The starting design is a 116-residue nanobody that finds no well-defined position on its target, small ribosomal subunit protein uS17 from Syntrophotalea carbinolica. All structures and binding outcomes here are computed, not measured.

Target: MSKIRGNRKTRVGVVISDKMDKTVVVKVDQMVKHPIYKKYIKRRVTFKAHDEENRCNVGDKVSVVETRPLSRDKRWRVREILEKNVIL

Starting nanobody: EVQLVESGGGLVQAGGSLRLSCAASGSISGYSQMGWYRQAPGKQRVVVASITNSGYTDYSNSVKGRFTISRDNAKNTVYLQMNSLKPEDTAVYYCWLKFKYGDGYWGQGTQVTVSS

Predicted starting complex, target first:
Amino acid sequence: MSKIRGNRKTRVGVVISDKMDKTVVVKVDQMVKHPIYKKYIKRRVTFKAHDEENRCNVGDKVSVVETRPLSRDKRWRVREILEKNVIL
Amino acid sequence: EVQLVESGGGLVQAGGSLRLSCAASGSISGYSQMGWYRQAPGKQRVVVASITNSGYTDYSNSVKGRFTISRDNAKNTVYLQMNSLKPEDTAVYYCWLKFKYGDGYWGQGTQVTVSS
């Protein structure tokens, strides 16, 4: 039986920067376990995502999917624009 | 330096149509996207529609099915065909153009007023 491969992580976030060619910065809230209090807290992370067609604008709610590293800082790709004009 | 000139705004009755135009001039080689946003009195600007230099279009949910963005590449002009207009569409409509590296330009805007 082969290993399940291609289990791509997906996240939903909001575009906070679109100043780079084919690249946006996406803000995502994560639930992480606090190392001292041992309970889950909401933590904001940001990361770069590939936007091949330069479709995204700041304020877009997007679905992103994890990919092979496209550059040193870019391991995510925009899969879908879910909603325009969300409040940041 | 880039200049954007909007035209086509005006007063129209609900259910009517208008077509906005935005002509871009200057050093626009390498742009990634053009589009329209609008701002009603006392409200934040919202994106209405966008078109990439490759032709992908995106619309806000409030206008999808009623508005159509299109582009004439020979004239560096984008159009917004606005059909089935509602009083809620009343706003100043601004054209924008953005480059691949984050710089963007905006026009002065054109007033659209939809009366009931």
């Amino acid at each position: 039986m082969s290993k399940i491969r291609g289990n791509r992580k997906t996240r939903v976030g909001v575009v906070i920067s679109d100043k780079m060619d084919k690249t946006v910065v996406v803000k995502v809230d994560q639930m992480v376990k606090h190392p001292i209090y041992k309970k889950y807290i909401k933590r904001r992370v940001t990361f770069k995502a590939h936007d091949e067609e330069n479709r995204c604008n700041v304020g877009d709610k997007v679905s992103v999917v994890e990919t092979r590293p496209l550059s040193r800082d870019k391991r995510w790709r925009v899969r879908e624009i879910l909603e325009k004009n969300v409040i940041l | 330096e880039v200049q954007l000139v909007e035209s086509g705004g005006g007063l129209v009755q609900a259910g009517g149509s208008l077509r906005l135009s935005c002509a871009a001039s200057g050093s626009i080689s390498g742009y990634s996207q053009m589009g329209w946003y609008r701002q009603a009195p006392g409200k934040q600007r919202v994106v209405v529609a966008s078109i990439t230099n490759s032709g992908y279009t995106d619309y806000s949910n409030s206008v999808k099915g009623r508005f159509t963005i299109s582009r004439d590449n020979a004239k560096n002009t984008v159009y917004l065909q606005m059909n089935s207009l509602k009083p809620e569409d009343t706003a100043v409509y601004y054209c924008w153009l953005k480059f691949k590296y984050g710089d963007g330009y905006w026009g002065q805007g054109t007033q659209v007023t939809v009366s009931s």

Numbering is sequential along each chain. Every step edits the parent sequence, the best design so far, and is compared with it.

## Step 1: T52Q/S54N/Y56R/K98N

These edits change three CDR2 residues and one in CDR3, none with established contacts. With them in place, predicted binding is weaker than for the parent sequence. The nanobody remains unsettled, so no contact explains the difference.

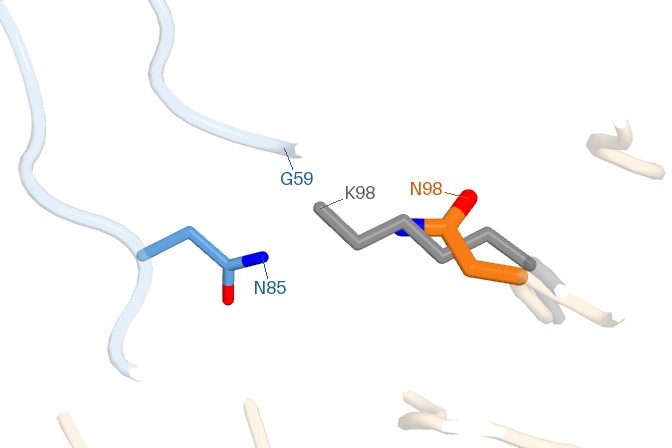
K98N near target Gly59 and Asn85, with the old binder overlaid on the new pose (old side chain gray, new orange, target blue). Throughout, dashed lines are the polar contacts of just the one model drawn; the text goes by what most predictions agree on, which may be fewer bonds.

## Step 2: D58W

Asp58 in CDR2 has no defined partner. The predicted outcome for D58W is a gain. A clear pose emerges, with Trp58 hydrogen-bonding to the backbone of target Ile81 and lying against Ile81, Glu83 and Lys84. Its broad ring probably supplies an anchor that aspartate cannot. The edit is carried forward.

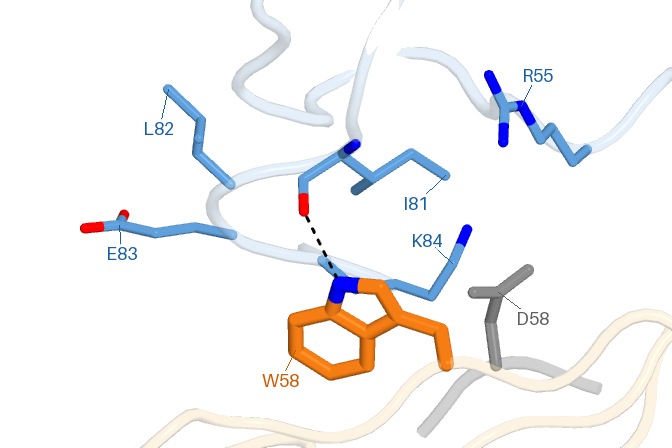
D58W beside target Ile81, Glu83 and Lys84.

## Step 3: K100Y

Lys100 in CDR3 hydrogen-bonds to the backbone of target Asp18. K100Y weakens the modelled association. Tyr100 rests against target Asn54 but lacks that bond, and may also miss lysine's positive charge near this acidic loop.

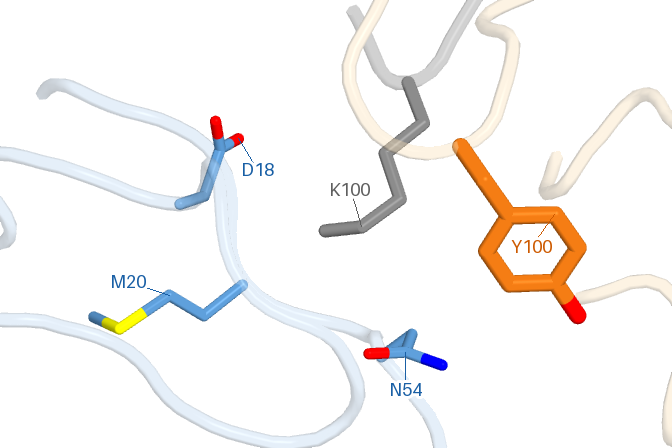
K100Y with target Asp18, Met20 and Asn54.

## Step 4: Y56G/W58L/K100R/G104Y

Binder Tyr56 packs against and hydrogen-bonds to target Arg55, Trp58 holds the Ile81 region, Lys100 bonds to Asp18, and Gly104 grazes Leu88. Under these edits, predicted affinity falls sharply. The pose dissolves, plausibly because two aromatic contacts go at once, though no edit is isolated.

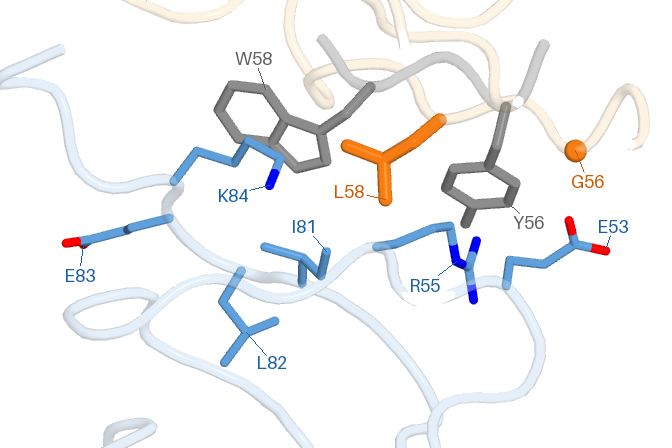
W58L and Y56G near target Arg55, Ile81 and Lys84.

## Step 5: S50L/T52R

In CDR2, Ser50 touches target Lys84 and Thr52 touches Arg55. The computed consequence for complex formation is a large loss. No reliable pose survives. Larger side chains may crowd these sites, and Arg52 could repel the target's Arg55.

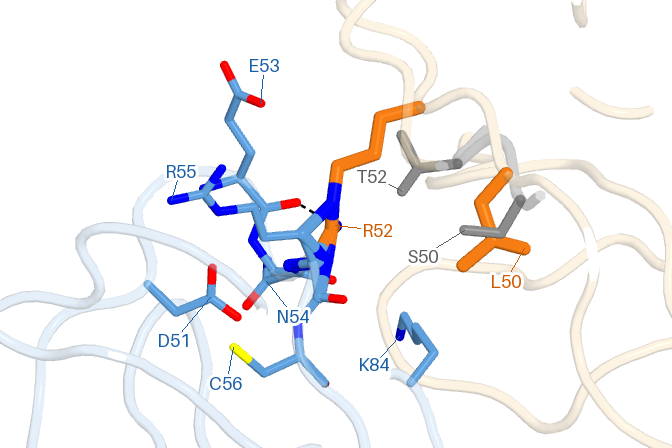
T52R and S50L near target Arg55 and Lys84.

## Step 6: Q33N/T52N/K98E/Y105M

Gln33 in CDR1 hydrogen-bonds to target Asn57, Lys84 and the Arg55 backbone. Binder Thr52 touches Arg55, Lys98 touches Asn57, and Tyr105 brushes Leu88. With these edits, predicted binding is far weaker. The nanobody loses its placement; shortening residue 33 and reversing the charge at 98 are both possible causes.

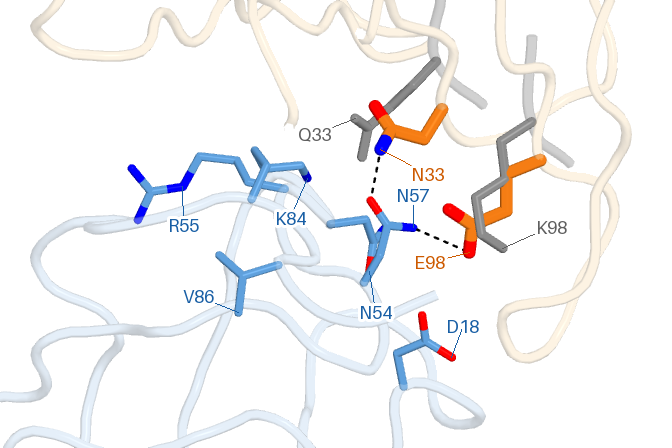
Q33N and K98E near target Asp18, Arg55 and Asn57.

## Step 7: Y101G/D103L

In CDR3, Tyr101 leans on target Lys19, while Asp103 has no lasting contact. The predicted outcome is a gain. The Gly101 backbone bonds to target Asp18, binder Lys100 engages Asn54, and Trp96 reaches Leu88. Leu103 has no steady partner. Glycine may let the loop settle closer, and removing Asp103 may reduce repulsion, but their shares are unknown. Both edits are kept.

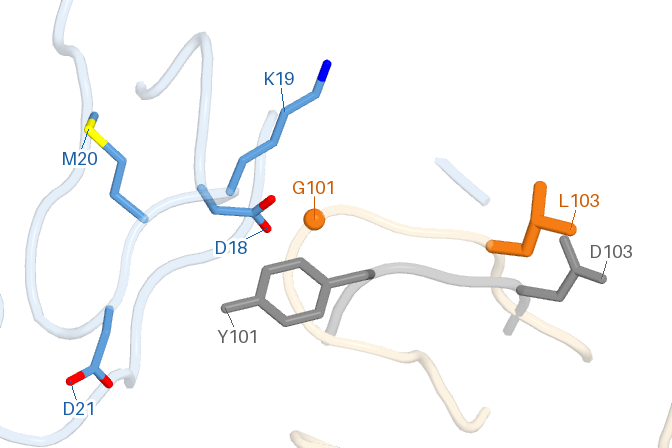
Y101G and D103L with target Asp18 through Asp21.

## Step 8: S50V/Y56H

Binder Ser50 contacts target Lys84, and Tyr56 engages Arg55. The pair weakens the modelled association. His56 retains the Arg55 bond and adds packing against Glu53, but Val50 has no stable contact. Binder Val47 also leaves target Val86 and Trp58 stops packing against Ile81, losses that may outweigh new hydrogen bonds elsewhere.

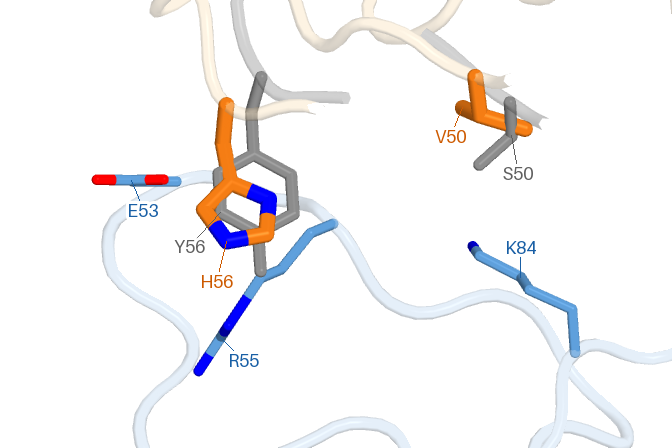
Y56H and S50V with target Glu53, Arg55 and Lys84.

## Step 9: W96L

Trp96 in CDR3 covers target Val86 and Leu88. Under W96L, predicted affinity goes down. Leu96 reaches only Leu88, and binder residues 47, 50 and 58 each lose a contact. Leucine seems too small to support the target's hydrophobic tail.

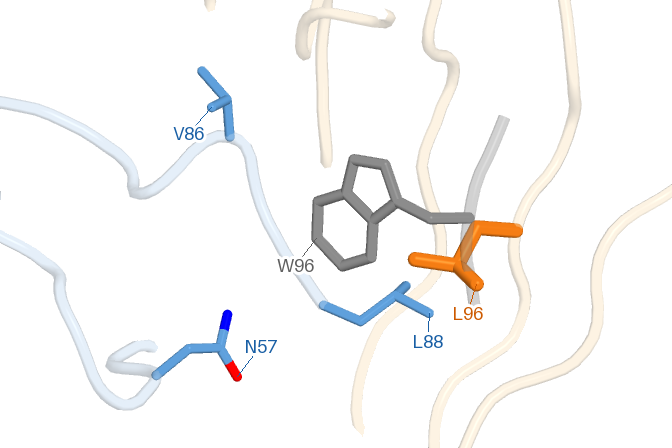
W96L with target Asn57, Val86 and Leu88.

## Step 10: K100S/Y105L

Binder Lys100 now bonds to target Asn54 and the backbones of Asp18 and Met20; Tyr105 skims Leu88. The computed effect on complex formation is a loss. Neither replacement holds a contact, and binder Trp96 slips off Leu88. Serine is probably too short to bridge the two target loops, though Y105L may contribute.

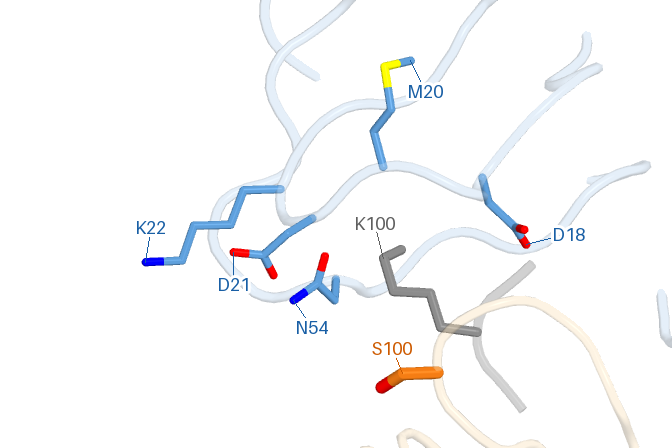
K100S with target Asp18, Met20 and Asn54.

## Step 11: K100D

This edit reverses the charge of the same bridging lysine. With K100D in place, predicted binding is weaker. Asp100 lies close to target Asp18, where like charges probably repel, and the binder's Trp96 again loses Leu88.

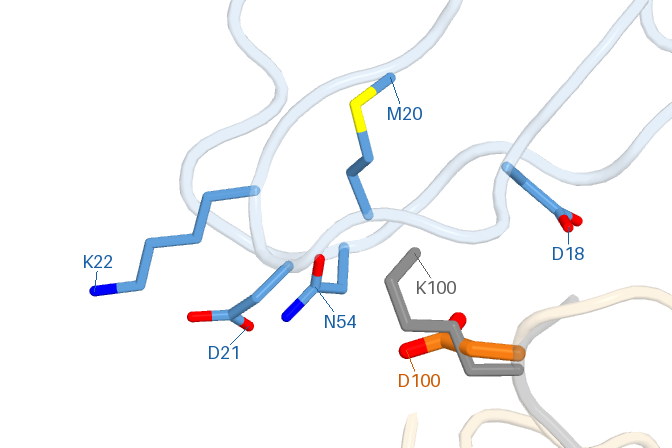
K100D with target Asp18, Asp21 and Asn54.

## Step 12: S54H/K100E

Ser54 in CDR2 lightly touches target Glu53, while Lys100 links the loops. The predicted outcome is a loss. His54 remains marginal, Glu100 finds no steady partner, and Trp96 again leaves Leu88. Extra length apparently cannot make an acid suit position 100, although S54H is not tested separately.

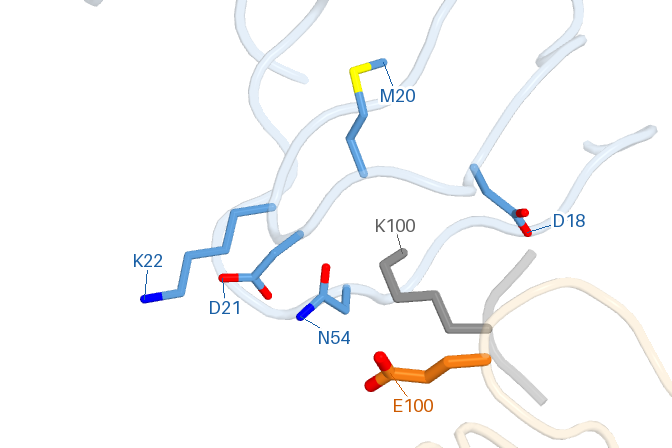
K100E with target Asp18, Met20 and Asp21.

## Step 13: S32H

Ser32 in CDR1 makes no persistent contact. S32H leaves the modelled association about the same. His32 bonds to target Asn57 and the Asn54 backbone, so added hydrogen bonds need not bring a gain, perhaps because they replace bonds to water. The parent sequence stands.

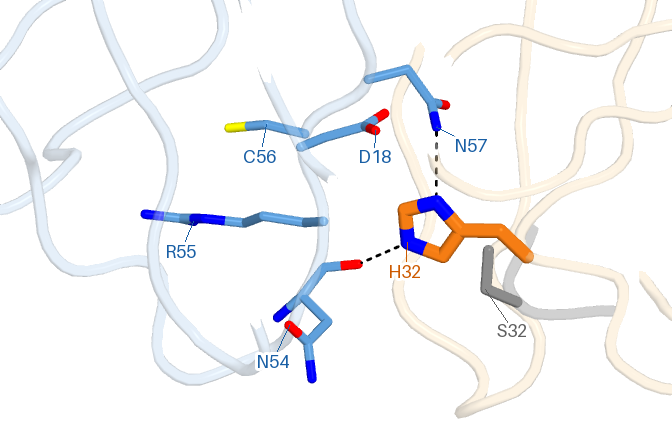
S32H with target Asn54, Cys56 and Asn57.

## Step 14: Q33Y/W58T

Binder Gln33 bonds to target Arg55, Asn57 and Lys84, and Trp58 covers Ile81, Glu83 and Lys84. Under these edits, predicted affinity drops steeply. No dependable pose remains, and disturbing either contact cluster could be responsible.

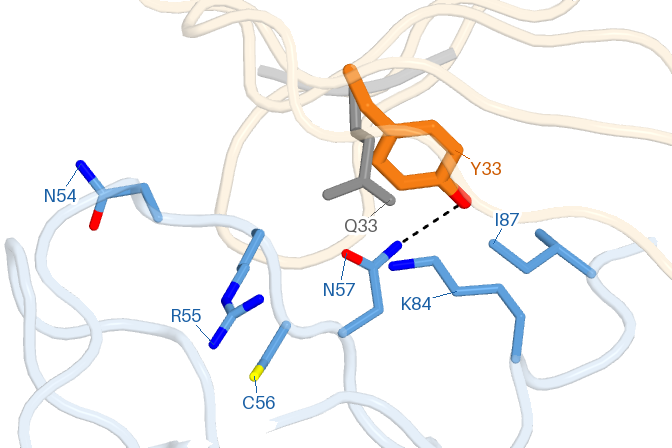
Q33Y near target Arg55, Asn57 and Lys84.

## Step 15: Q33P/Y56F/W58Y/G101F

All four original residues make hydrogen bonds, including Tyr56 to target Arg55 and Gly101 to Asp18. The computed consequence is a large loss. The pose shifts: Pro33 touches target Asn54 and Arg55, Phe56 touches Glu53, Tyr58 keeps only Lys84, and Phe101 grazes Asp18 and Lys19. None retains its hydrogen bonds, and packing seems a poor substitute.

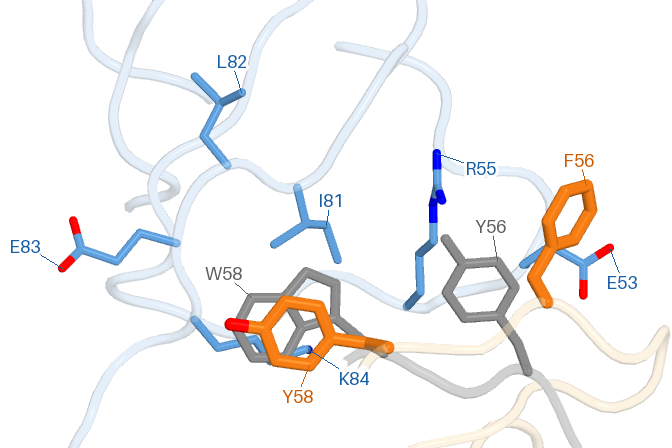
W58Y and Y56F with target Glu53, Arg55 and Lys84.

## Step 16: Q33Y

Here only Gln33, with its bonds to target Arg55, Asn57 and Lys84, changes. With Q33Y in place, predicted binding is far weaker. This edit alone abolishes the defined pose, suggesting that a rigid ring cannot replace glutamine's flexible amide, which both donates and accepts hydrogen bonds.

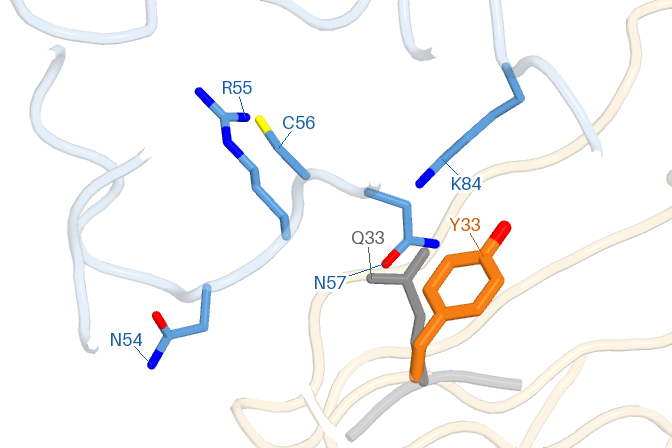
Q33Y beside target Asn54 through Asn57 and Lys84.

## Step 17: Q33A/T52R

Binder Gln33 and Thr52 both contact target Arg55. The predicted outcome is a large loss. The pose again becomes uncertain. Alanine cannot make glutamine's side-chain bonds, but Arg52 also featured in the loss at step 5, so either edit may be responsible.

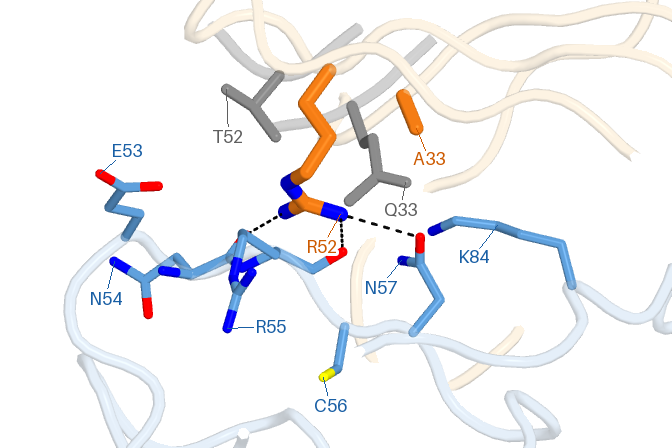
T52R and Q33A near target Arg55, Asn57 and Lys84.

## Step 18: S32H/T57P/K100R/G104P

Binder Ser32 and Thr57 lack steady contacts, Lys100 bridges the two target loops, and Gly104 brushes Leu88. Together these edits greatly strengthen the modelled association. Arg100 lies along target Lys19, Met20 and Asp21, forming a salt bridge with Asp21. His32 touches Asn54 and bonds to Asn57 and the Cys56 backbone. Pro104 packs against Leu88, while Pro57 has no lasting contact.

The binder's framework gains contacts with target Ile87 and Leu88, although several with Lys84 disappear. The salt bridge and loop stiffening by proline may both help, but no edit can take sole credit, and S32H alone made little difference. All four are kept.

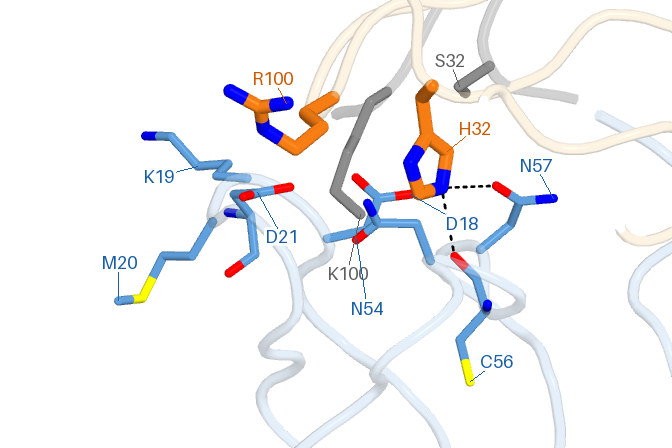
K100R and S32H with target Lys19, Asp21, Asn54 and Asn57.

## The resulting design

The best design carries S32H/T57P/D58W/K100R/Y101G/D103L/G104P. It has a well-defined modelled interface and is predicted to bind far more strongly than the start.

Final nanobody: EVQLVESGGGLVQAGGSLRLSCAASGSISGYHQMGWYRQAPGKQRVVVASITNSGYPWYSNSVKGRFTISRDNAKNTVYLQMNSLKPEDTAVYYCWLKFRGGLPYWGQGTQVTVSS

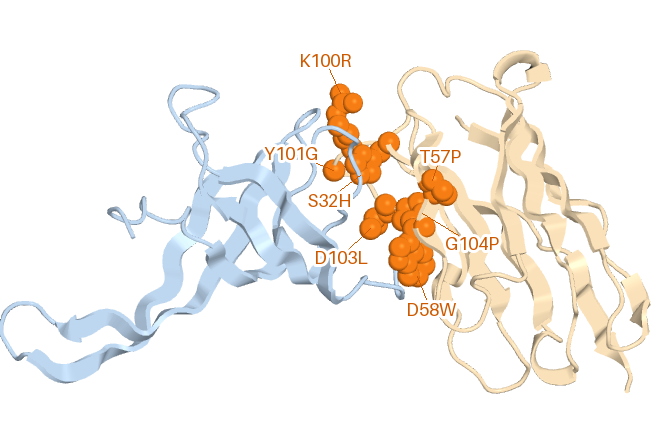
The final complex, with the target pale blue, the binder pale orange and changed side chains as orange spheres.

## What the target wants

The predictions favor a binder that holds three regions together. At the target's Asp18 to Asp21 loop, they favor a long, positive side chain at binder position 100, with Lys98 pairing with Asp18 and the Gly101 backbone close by. At target Glu53 to Asn57, they favor hydrogen-bonding residues, above all binder Gln33, supported by His32 and Ser54, with Tyr56 covering Arg55. Along target Lys84 to Leu88, they favor large aromatic side chains at binder positions 58 and 96, joined by Pro104 and framework Tyr37, Gln44, Val46 and Val47.

The predictions disfavor acidic or aromatic residues at 100, tyrosine at 33 and a smaller side chain at 96. Other replacements of Gln33, shrinking Trp58 and enlarging residues 50 or 52 also appear risky, though that evidence comes only from combined edits.